# Designing a minibinder for Immunity protein 50

The target is Immunity protein 50 from Cytophagales.

Target sequence: MWLSLIEKSEAIRAIYRDSIPPLENVTLHEIKITVGEDTIITIKIDITTLPGELPKKWQANEINTVQLTFDLIKARIEKFDLNSPVSMVTRICILEDSGSKRMTLTSSSNAEVLVIRSSWIYLQSISAYRNAYKAGSEYN

Starting binder sequence: GPRVVIIFDFKSKTIRIYRVDDDDDEVEVEVLDLDASLKKSGSFFRSLQQGISPFRDAPEEDD

Predicted structure:
Amino acid sequence: MWLSLIEKSEAIRAIYRDSIPPLENVTLHEIKITVGEDTIITIKIDITTLPGELPKKWQANEINTVQLTFDLIKARIEKFDLNSPVSMVTRICILEDSGSKRMTLTSSSNAEVLVIRSSWIYLQSISAYRNAYKAGSEYN
Amino acid sequence: GPRVVIIFDFKSKTIRIYRVDDDDDEVEVEVLDLDASLKKSGSFFRSLQQGISPFRDAPEEDD
Repeated sequence: MWLSLIEKSEAIRAIYRDSIPPLENVTLHEIKITVGEDTIITIKIDITTLPGELPKKWQANEINTVQLTFDLIKARIEKFDLNSPVSMVTRICILEDSGSKRMTLTSSSNAEVLVIRSSWIYLQSISAYRNAYKAGSEYN
Repeated sequence: GPRVVIIFDFKSKTIRIYRVDDDDDEVEVEVLDLDASLKKSGSFFRSLQQGISPFRDAPEEDD
């Protein structure tokens, strides 16, 4: 269960309850790298799996997408192989190994395109919005 | 202290680079095309793969 490895993640549990989605069929929106005394890497992704019961604040907005933003604290990049359109990231695996966290971003071709090790992973935010591409795809 | 912020934006297909000074004022230093940069740049991205911070080299010698 990947959620147990994320600090300050109570909002995800509160929203998804007993049906925590796997981090599959994700879309990578942004990688932010803050290089200072310690390196912080911020990962922003979309998932299309909606909670079974929407929070009241989302019900009025015709949402179809949930966005998660993670902060990886004291981070180090172990692999950075984004040689192709980076929108091809589709899966994220999070494991704990030797007292640290290892996040692996995998493409639709099963290539590991980004591997980050960090001391802690925090949920920065969870939000929802309407993705126009998803709404338009019903005609395709 | 001063920081460098690098943002890979996969929707706009850009890389934005900022320096943040001691007063937390952001100065945008460079905007690059993401796809072109990923094809051409080896050394900068190799440093990111190794987790190198510009600030790690100077303080280690004095500590």

All structures and binding effects described here come from computation rather than measurement.

## Trial 1

What happens when the binder changes Phe10 to Tyr and Arg56 to His?

Prediction: The variant underperforms the starting design in silico. Phe10, in a loop just after the binder's first strand, nestles among target Leu28, His29, Glu30, Ile31, Leu82 and Val86. Tyr keeps the backbone hydrogen bond to His29 but loses Glu30 and Leu82, perhaps because its hydroxyl suits this largely nonpolar site poorly. Loop position 56 makes no lasting contact either way.

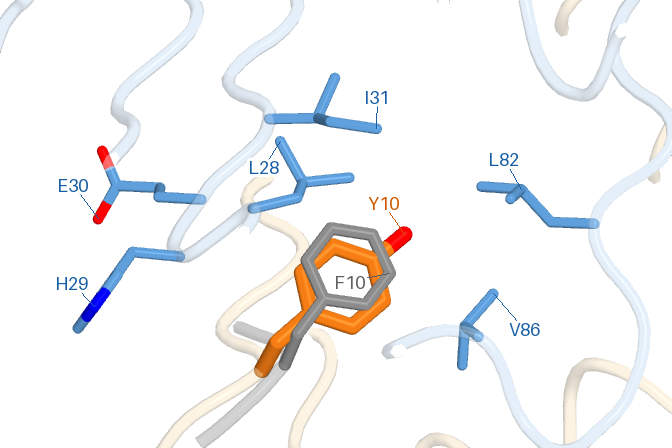
Phe10 to Tyr beside target Leu28, His29, Ile31 and Leu82, with the old side chain gray, the new one orange and target residues blue. Here and below, any dashes link polar atoms that lie close in one sampled model; a bond that most other predictions lack is treated as absent in the text.

## Trial 2

How does the binder fare with Asp9 to Thr, Phe10 to Tyr and Arg56 to Met?

Prediction: Computed binding goes down. Thr9 removes a negative charge near target Glu30, which should help in principle, but it only grazes the target. Tyr10 again loses Glu30 and Leu82, this time reaching target Pro85 and Ser87. Met56 stays off the interface.

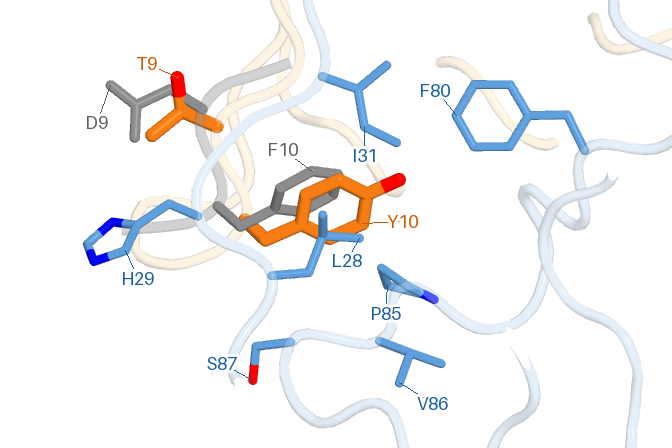
Phe10 to Tyr and Asp9 to Thr, with target Leu28, Ile31, Pro85, Val86 and Ser87.

## Trial 3

What do Val5 to Ile and Ile6 to Met do in the binder's first strand?

Prediction: The pair is predicted to be tolerated, with no clear gain. Ile5 lies against target Lys32 and Thr34, as Val did. Met6 keeps the backbone hydrogen bond to target Ile33 and adds side-chain contact with it. This strand pairs with the target's through backbone atoms, which may explain its latitude.

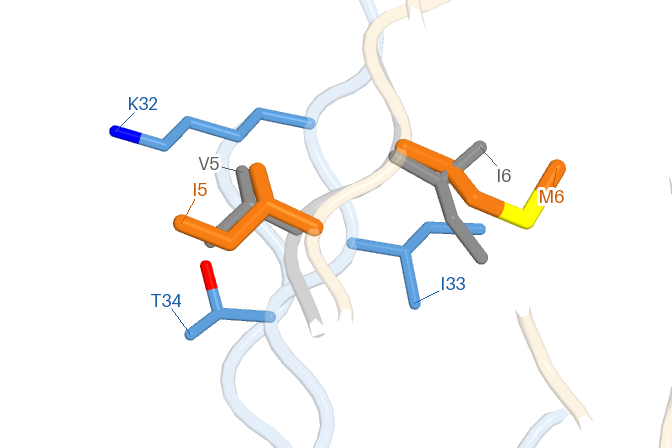
Ile6 to Met and Val5 to Ile, with target Lys32, Ile33 and Thr34.

## Trial 4

What follows from Phe10 to Tyr, Gln50 to Asn and Arg56 to Gln?

Prediction: This binder ranks worse. In its first helix, Asn50 brushes target Arg76 and Ile77, and Gln49 gains a hydrogen bond to the backbone of target Glu78. Gln56 makes no stable contact, and Tyr10 gives up the same contacts as before. The tyrosine is the likely cause, although Arg56 has been replaced alongside it each time.

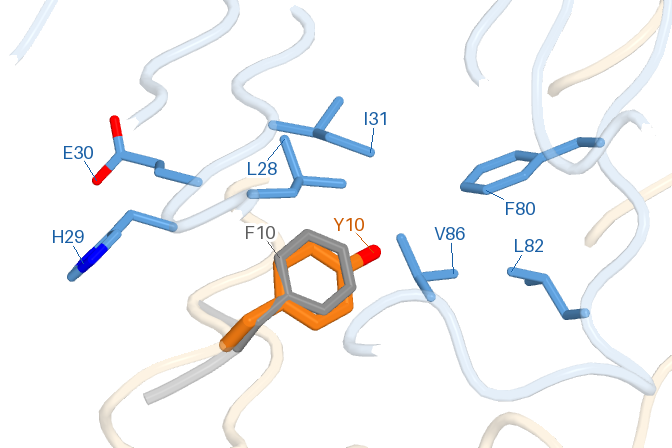
Phe10 to Tyr, with target Leu28, His29, Glu30, Ile31, Leu82 and Val86.

## Trial 5

How does the binder's strand respond to Val4 to Arg and Ile6 to Phe?

Prediction: Computed binding stays about level. Arg4 keeps the backbone hydrogen bond to target Val35, and Phe6 keeps the one to target Ile33 while its ring reaches Val35. Backbone pairing seems to matter more here than side-chain identity.

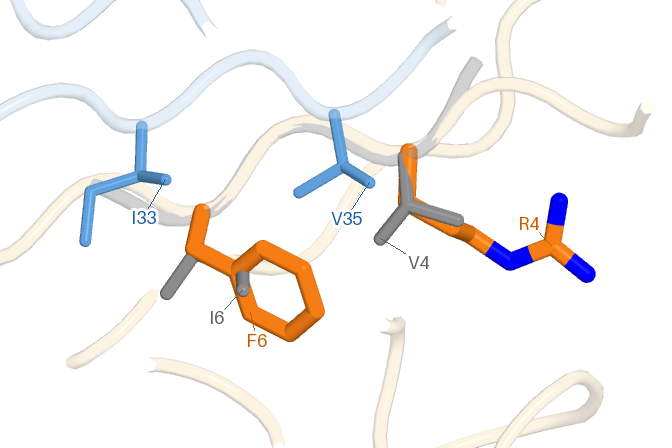
Ile6 to Phe and Val4 to Arg, with target Ile33 and Val35.

## Trial 6

What is the effect of Phe8 to Tyr, Phe10 to Val and Gln49 to Tyr?

Prediction: By the model, this binder is far less likely to bind. Originally, Phe8 rests against target Ile31, Ile33 and Phe80, and Gln49 against target Ile77. The variant cannot be placed reliably, so its contacts are unknown. Val may be too small to fill the site of Phe10, but the three changes cannot be separated.

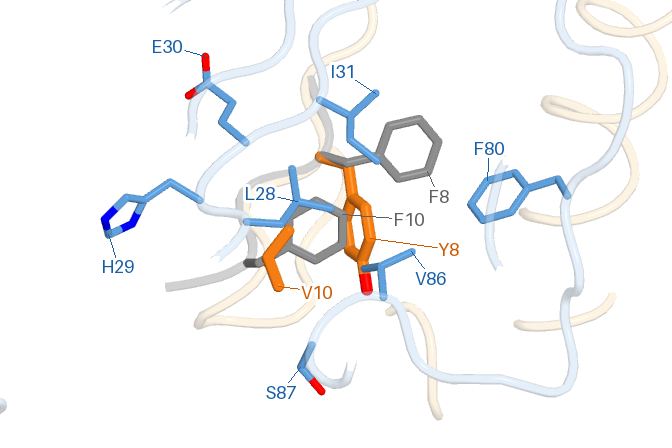
Phe10 to Val and Phe8 to Tyr, with target Leu28, Ile31, Phe80 and Val86.

## Trial 7

Where do Phe8 to Met, Phe10 to Tyr and Phe45 to Lys leave the binder?

Prediction: It underperforms in silico. Met8 loses target Ile33, while Tyr10 loses target Glu30, Leu82 and Val86. On the helix, Lys45 stays against target Phe80 and forms a salt bridge with Asp81. That bridge apparently cannot offset the thinner nonpolar contact.

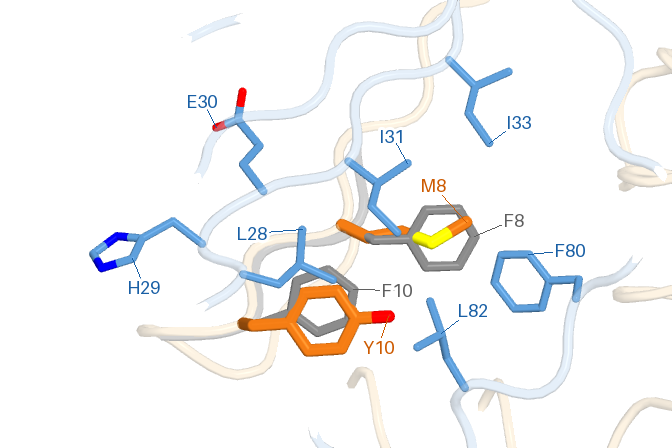
Phe10 to Tyr and Phe8 to Met, with target Leu28, Ile31, Ile33, Phe80 and Leu82.

## Trial 8

What comes of Val5 to Leu, Leu38 to Ala and Leu48 to Tyr?

Prediction: The combination is predicted to be damaging. Leu5 preserves the contacts with target Lys32 and Thr34. In the helix, the short Ala38 keeps target Leu82 but loses Phe80, and Tyr48 drops the faint contact with target Ile33 and Ile77. The binder also shifts, so the helix may be seated less well.

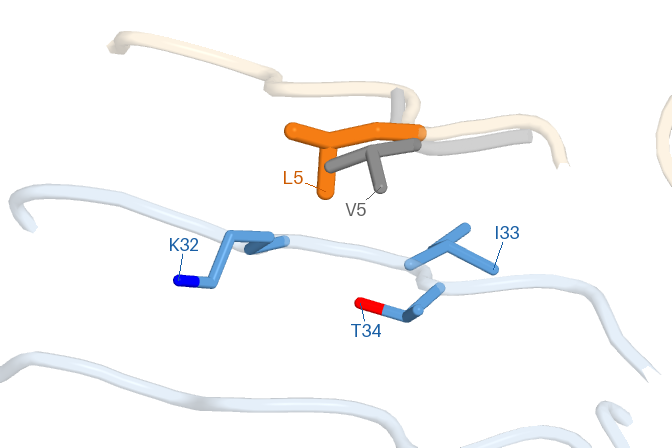
Val5 to Leu, with target Lys32, Ile33 and Thr34.

## Trial 9

How do Val5 to Ile, Ile6 to Met and Lys11 to Val affect the binder?

Prediction: It ranks about the same. Ile5 now touches only target Lys32, and Met6 keeps its backbone bond to target Ile33. In the loop, Val11 meets target His29 as Lys did, suggesting that this contact needs no positive charge.

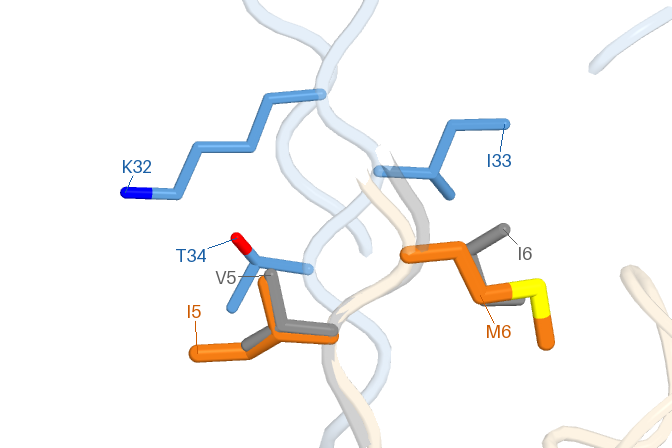
Val5 to Ile and Ile6 to Met, with target Lys32, Ile33 and Thr34.

## Trial 10

What if the binder takes Leu34 to Val, Leu48 to Met and Phe55 to Tyr?

Prediction: Computed binding goes down. In the helix, Leu34 skims target Val86 and Leu48 skims target Ile33 and Ile77, whereas neither replacement holds a contact. Loop position 55 stays clear of the target. Such small differences do not readily explain the result.

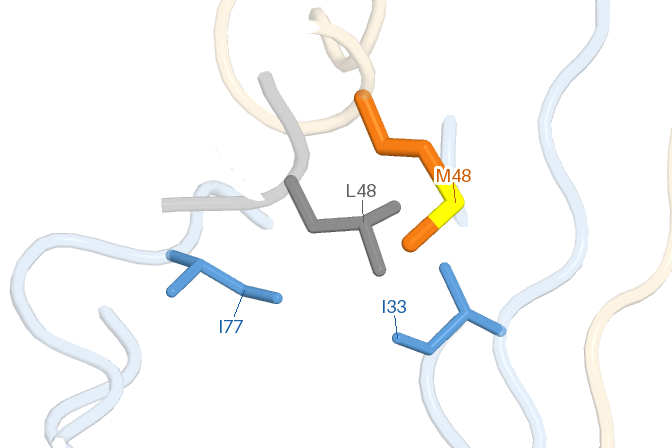
Leu48 to Met, with target Ile33 and Ile77.

## Trial 11

How does the binder do with Leu38 to Lys and Pro54 to Glu?

Prediction: The model finds it about as likely to bind. Lys38 gives up target Phe80 and Leu82, and loop position 54 remains out of contact. The binder shifts, and its Phe45 trades Phe80 for Leu82. A large hydrophobic residue at 38 therefore looks dispensable.

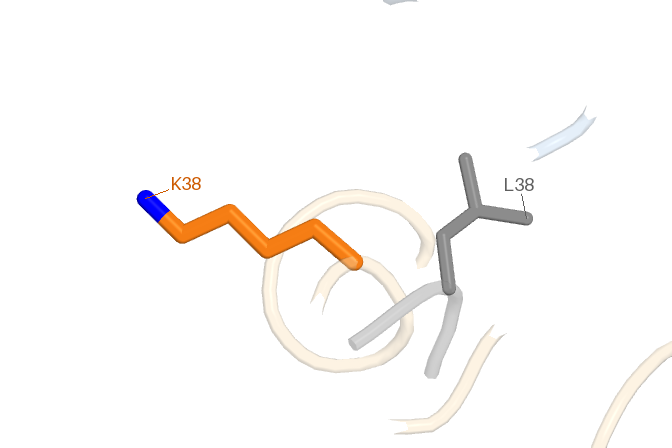
Leu38 to Lys, with the old binder overlaid on the new pose and no target residue near enough to draw.

## Trial 12

What results from the helix changes Leu34 to Phe, Gln49 to His and Gln50 to Glu?

Prediction: The variant performs about equally in silico, so the starting design remains the best design so far. His49 stays against target Ile77 and adds a hydrogen bond to its backbone, while Phe34 and Glu50 make no sustained contact. Binder Asp9 no longer sits close to target Glu30, yet these differences bring no net gain.

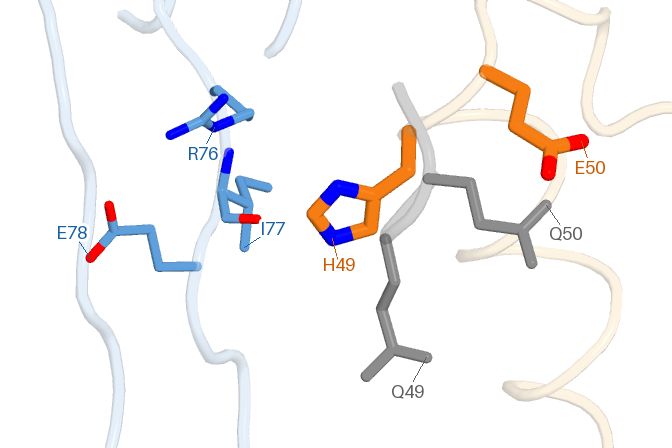
Gln49 to His and Gln50 to Glu near target Arg76, Ile77 and Glu78, with the old binder overlaid on the new pose.

## Trial 13

What happens with Val4 to Ala, Lys11 to Pro and Leu38 to Lys?

Prediction: Computed binding goes up, and all three changes carry forward. Ala4 keeps the backbone bond to target Val35, and Pro11 still meets target His29. Lys38 leaves target Phe80 and Leu82 for the polar Asn83, while binder Phe8 and Phe45 pick up Leu82. Lys38 brought no gain with its partner in trial 11, so proline stiffening the loop beside Phe10 is one possible, unisolated contribution.

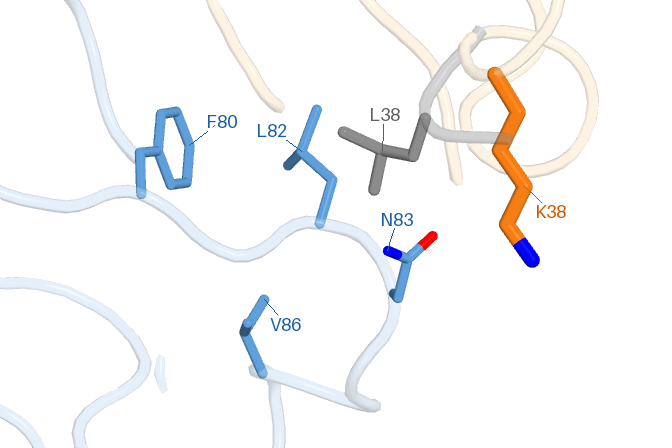
Leu38 to Lys, with target Phe80, Leu82, Asn83 and Val86.

## Trial 14

How do Ala4 to Ile and Phe45 to Trp compare with the best design so far?

Prediction: They are predicted to be tolerated but add nothing clear, and are not kept. Ile4 makes the same backbone bond to target Val35. The larger Trp45 spans target Phe80 and Leu82, where Phe reached only Leu82, but binder Gln49 loses target Ile77. The gain and loss may cancel.

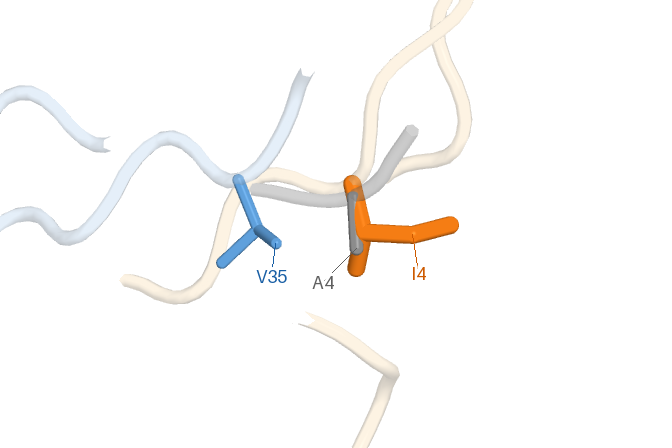
Ala4 to Ile, with target Val35.

## Trial 15

What do Ile6 to Met, Phe8 to Tyr and Gly42 to Leu bring?

Prediction: This binder outperforms the best design so far in silico and replaces it. Met6 and Tyr8 reproduce their predecessors' contacts. In the helix, Leu42 reaches target Phe80, which glycine, lacking a side chain, did not. Binder Phe45 moves to target Ile33 and Ile77, and binder Leu48 meets target Val35. Leu42 is a plausible source of the gain, adding nonpolar surface and favoring a helix more than glycine, but it is not tested alone.

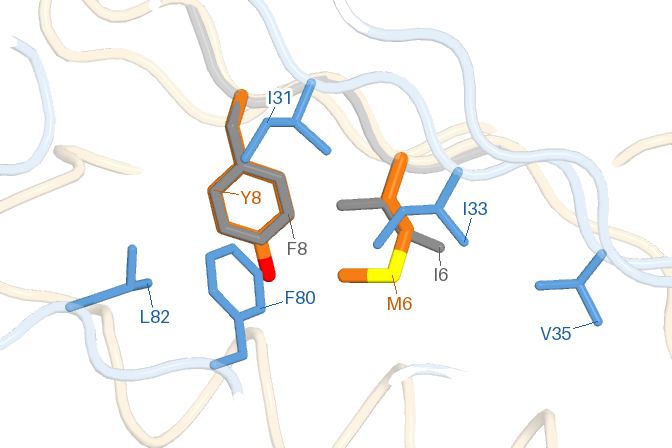
Phe8 to Tyr and Ile6 to Met, with target Ile31, Ile33, Val35, Phe80 and Leu82.

## Trial 16

What is the outcome of Tyr8 to Phe and Phe45 to Val?

Prediction: The pair is predicted to be advantageous, and both changes are kept. Phe8 retains target Ile31 and Phe80 but lets go of Leu82. Val45 keeps target Ile33 and releases Ile77, while binder Gln49 gains target Arg76 and Ile77. The smaller residue may let the helix settle, or removing the hydroxyl may suit the nonpolar surroundings of position 8.

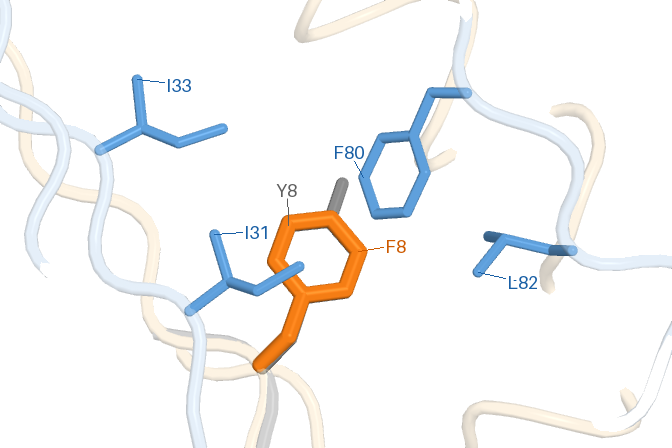
Tyr8 to Phe, with target Ile31, Ile33, Phe80 and Leu82.

## Trial 17

How does the binder's strand take Arg3 to Trp, Met6 to Phe and Asp9 to Tyr?

Prediction: The variant ranks far worse than the best design so far. Trp3 engages target Val35 and Gly36, which Arg only brushed. Phe6 adds contact with Val35, and Tyr9 lies against target His29 and Glu30, removing the charge repulsion. However, binder Phe8 trades target Ile31 for Ile33, and binder Lys38 loses both its contact with target Leu82 and a hydrogen bond to that residue's backbone. Phe6 was tolerated in trial 5, so the added rings may collectively disturb the fit.

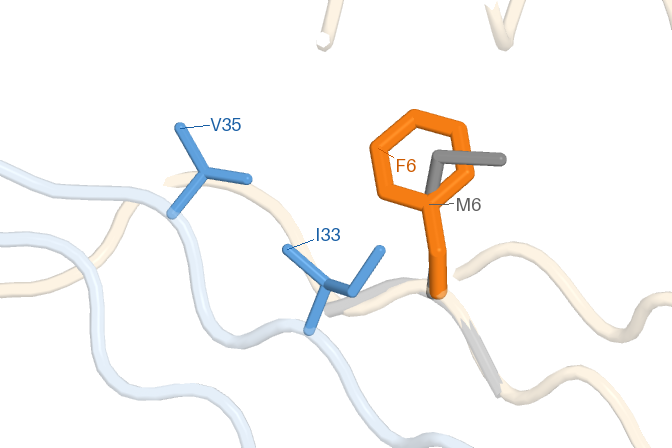
Met6 to Phe, with target Ile33 and Val35.

## Trial 18

What happens with Val5 to Ile and Lys40 to Leu?

Prediction: Computed binding falls sharply. Ile5 keeps target Lys32 and Thr34, and was tolerated in trials 3 and 9, so suspicion falls on Leu40. This helix position previously made no lasting contact and now meets target Phe80, while binder Lys38 and Leu42 both lose target Leu82. The new hydrophobic residue may draw the helix out of its favored seat.

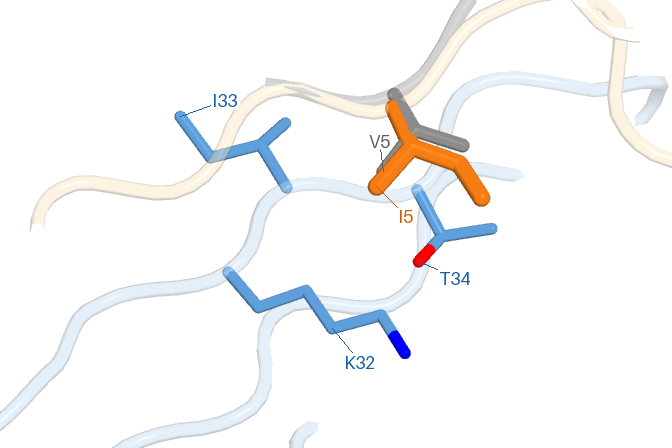
Val5 to Ile, with target Lys32, Ile33 and Thr34.

## The final design

The overall best comes from trial 16 and ranks far better than the start, with a confidently predicted interface. It carries Val4 to Ala, Ile6 to Met, Lys11 to Pro, Leu38 to Lys, Gly42 to Leu and Phe45 to Val.

Final binder sequence: GPRAVMIFDFPSKTIRIYRVDDDDDEVEVEVLDLDASKKKSLSFVRSLQQGISPFRDAPEEDD

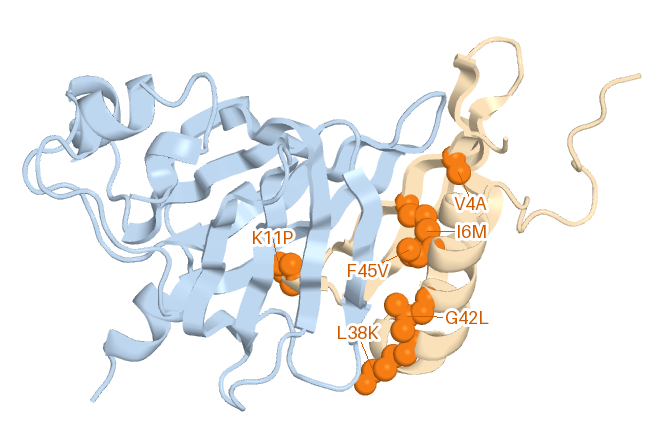
The final complex, with the target pale blue, the binder pale orange and side chains that differ from the start as orange spheres.

## What this target wants from a binder

The predictions favor a strand paired with the target's, with binder positions 4, 6, 8 and 10 forming backbone hydrogen bonds to target Val35, Ile33, Ile31 and His29. Positions 4 and 6 accept varied side chains, while Val5 and Ile7 lie over target Lys32 and its neighbors. Phe is favored at 10, among target Leu28, Ile31 and Val86, followed by Pro11. Position 8 suits an aromatic ring against target Ile31 and Phe80.

On the helix, the favored combination has nonpolar Leu42 over target Phe80 and Leu82, compact Val45 against Ile33, and Leu48 against Val35. Flanking them, the polar Lys38 and Gln49 donate hydrogen bonds to the backbone of target Leu82 and Ile77.

The predictions argue against replacing Phe10 or Leu48, loading the strand with several new rings at once, or putting Leu at 40, although each was tried only alongside other changes. Extra contacts and relief of the repulsion between binder Asp9 and target Glu30 do not by themselves guarantee better computed binding. The model appears to favor keeping the strand and helix well seated together.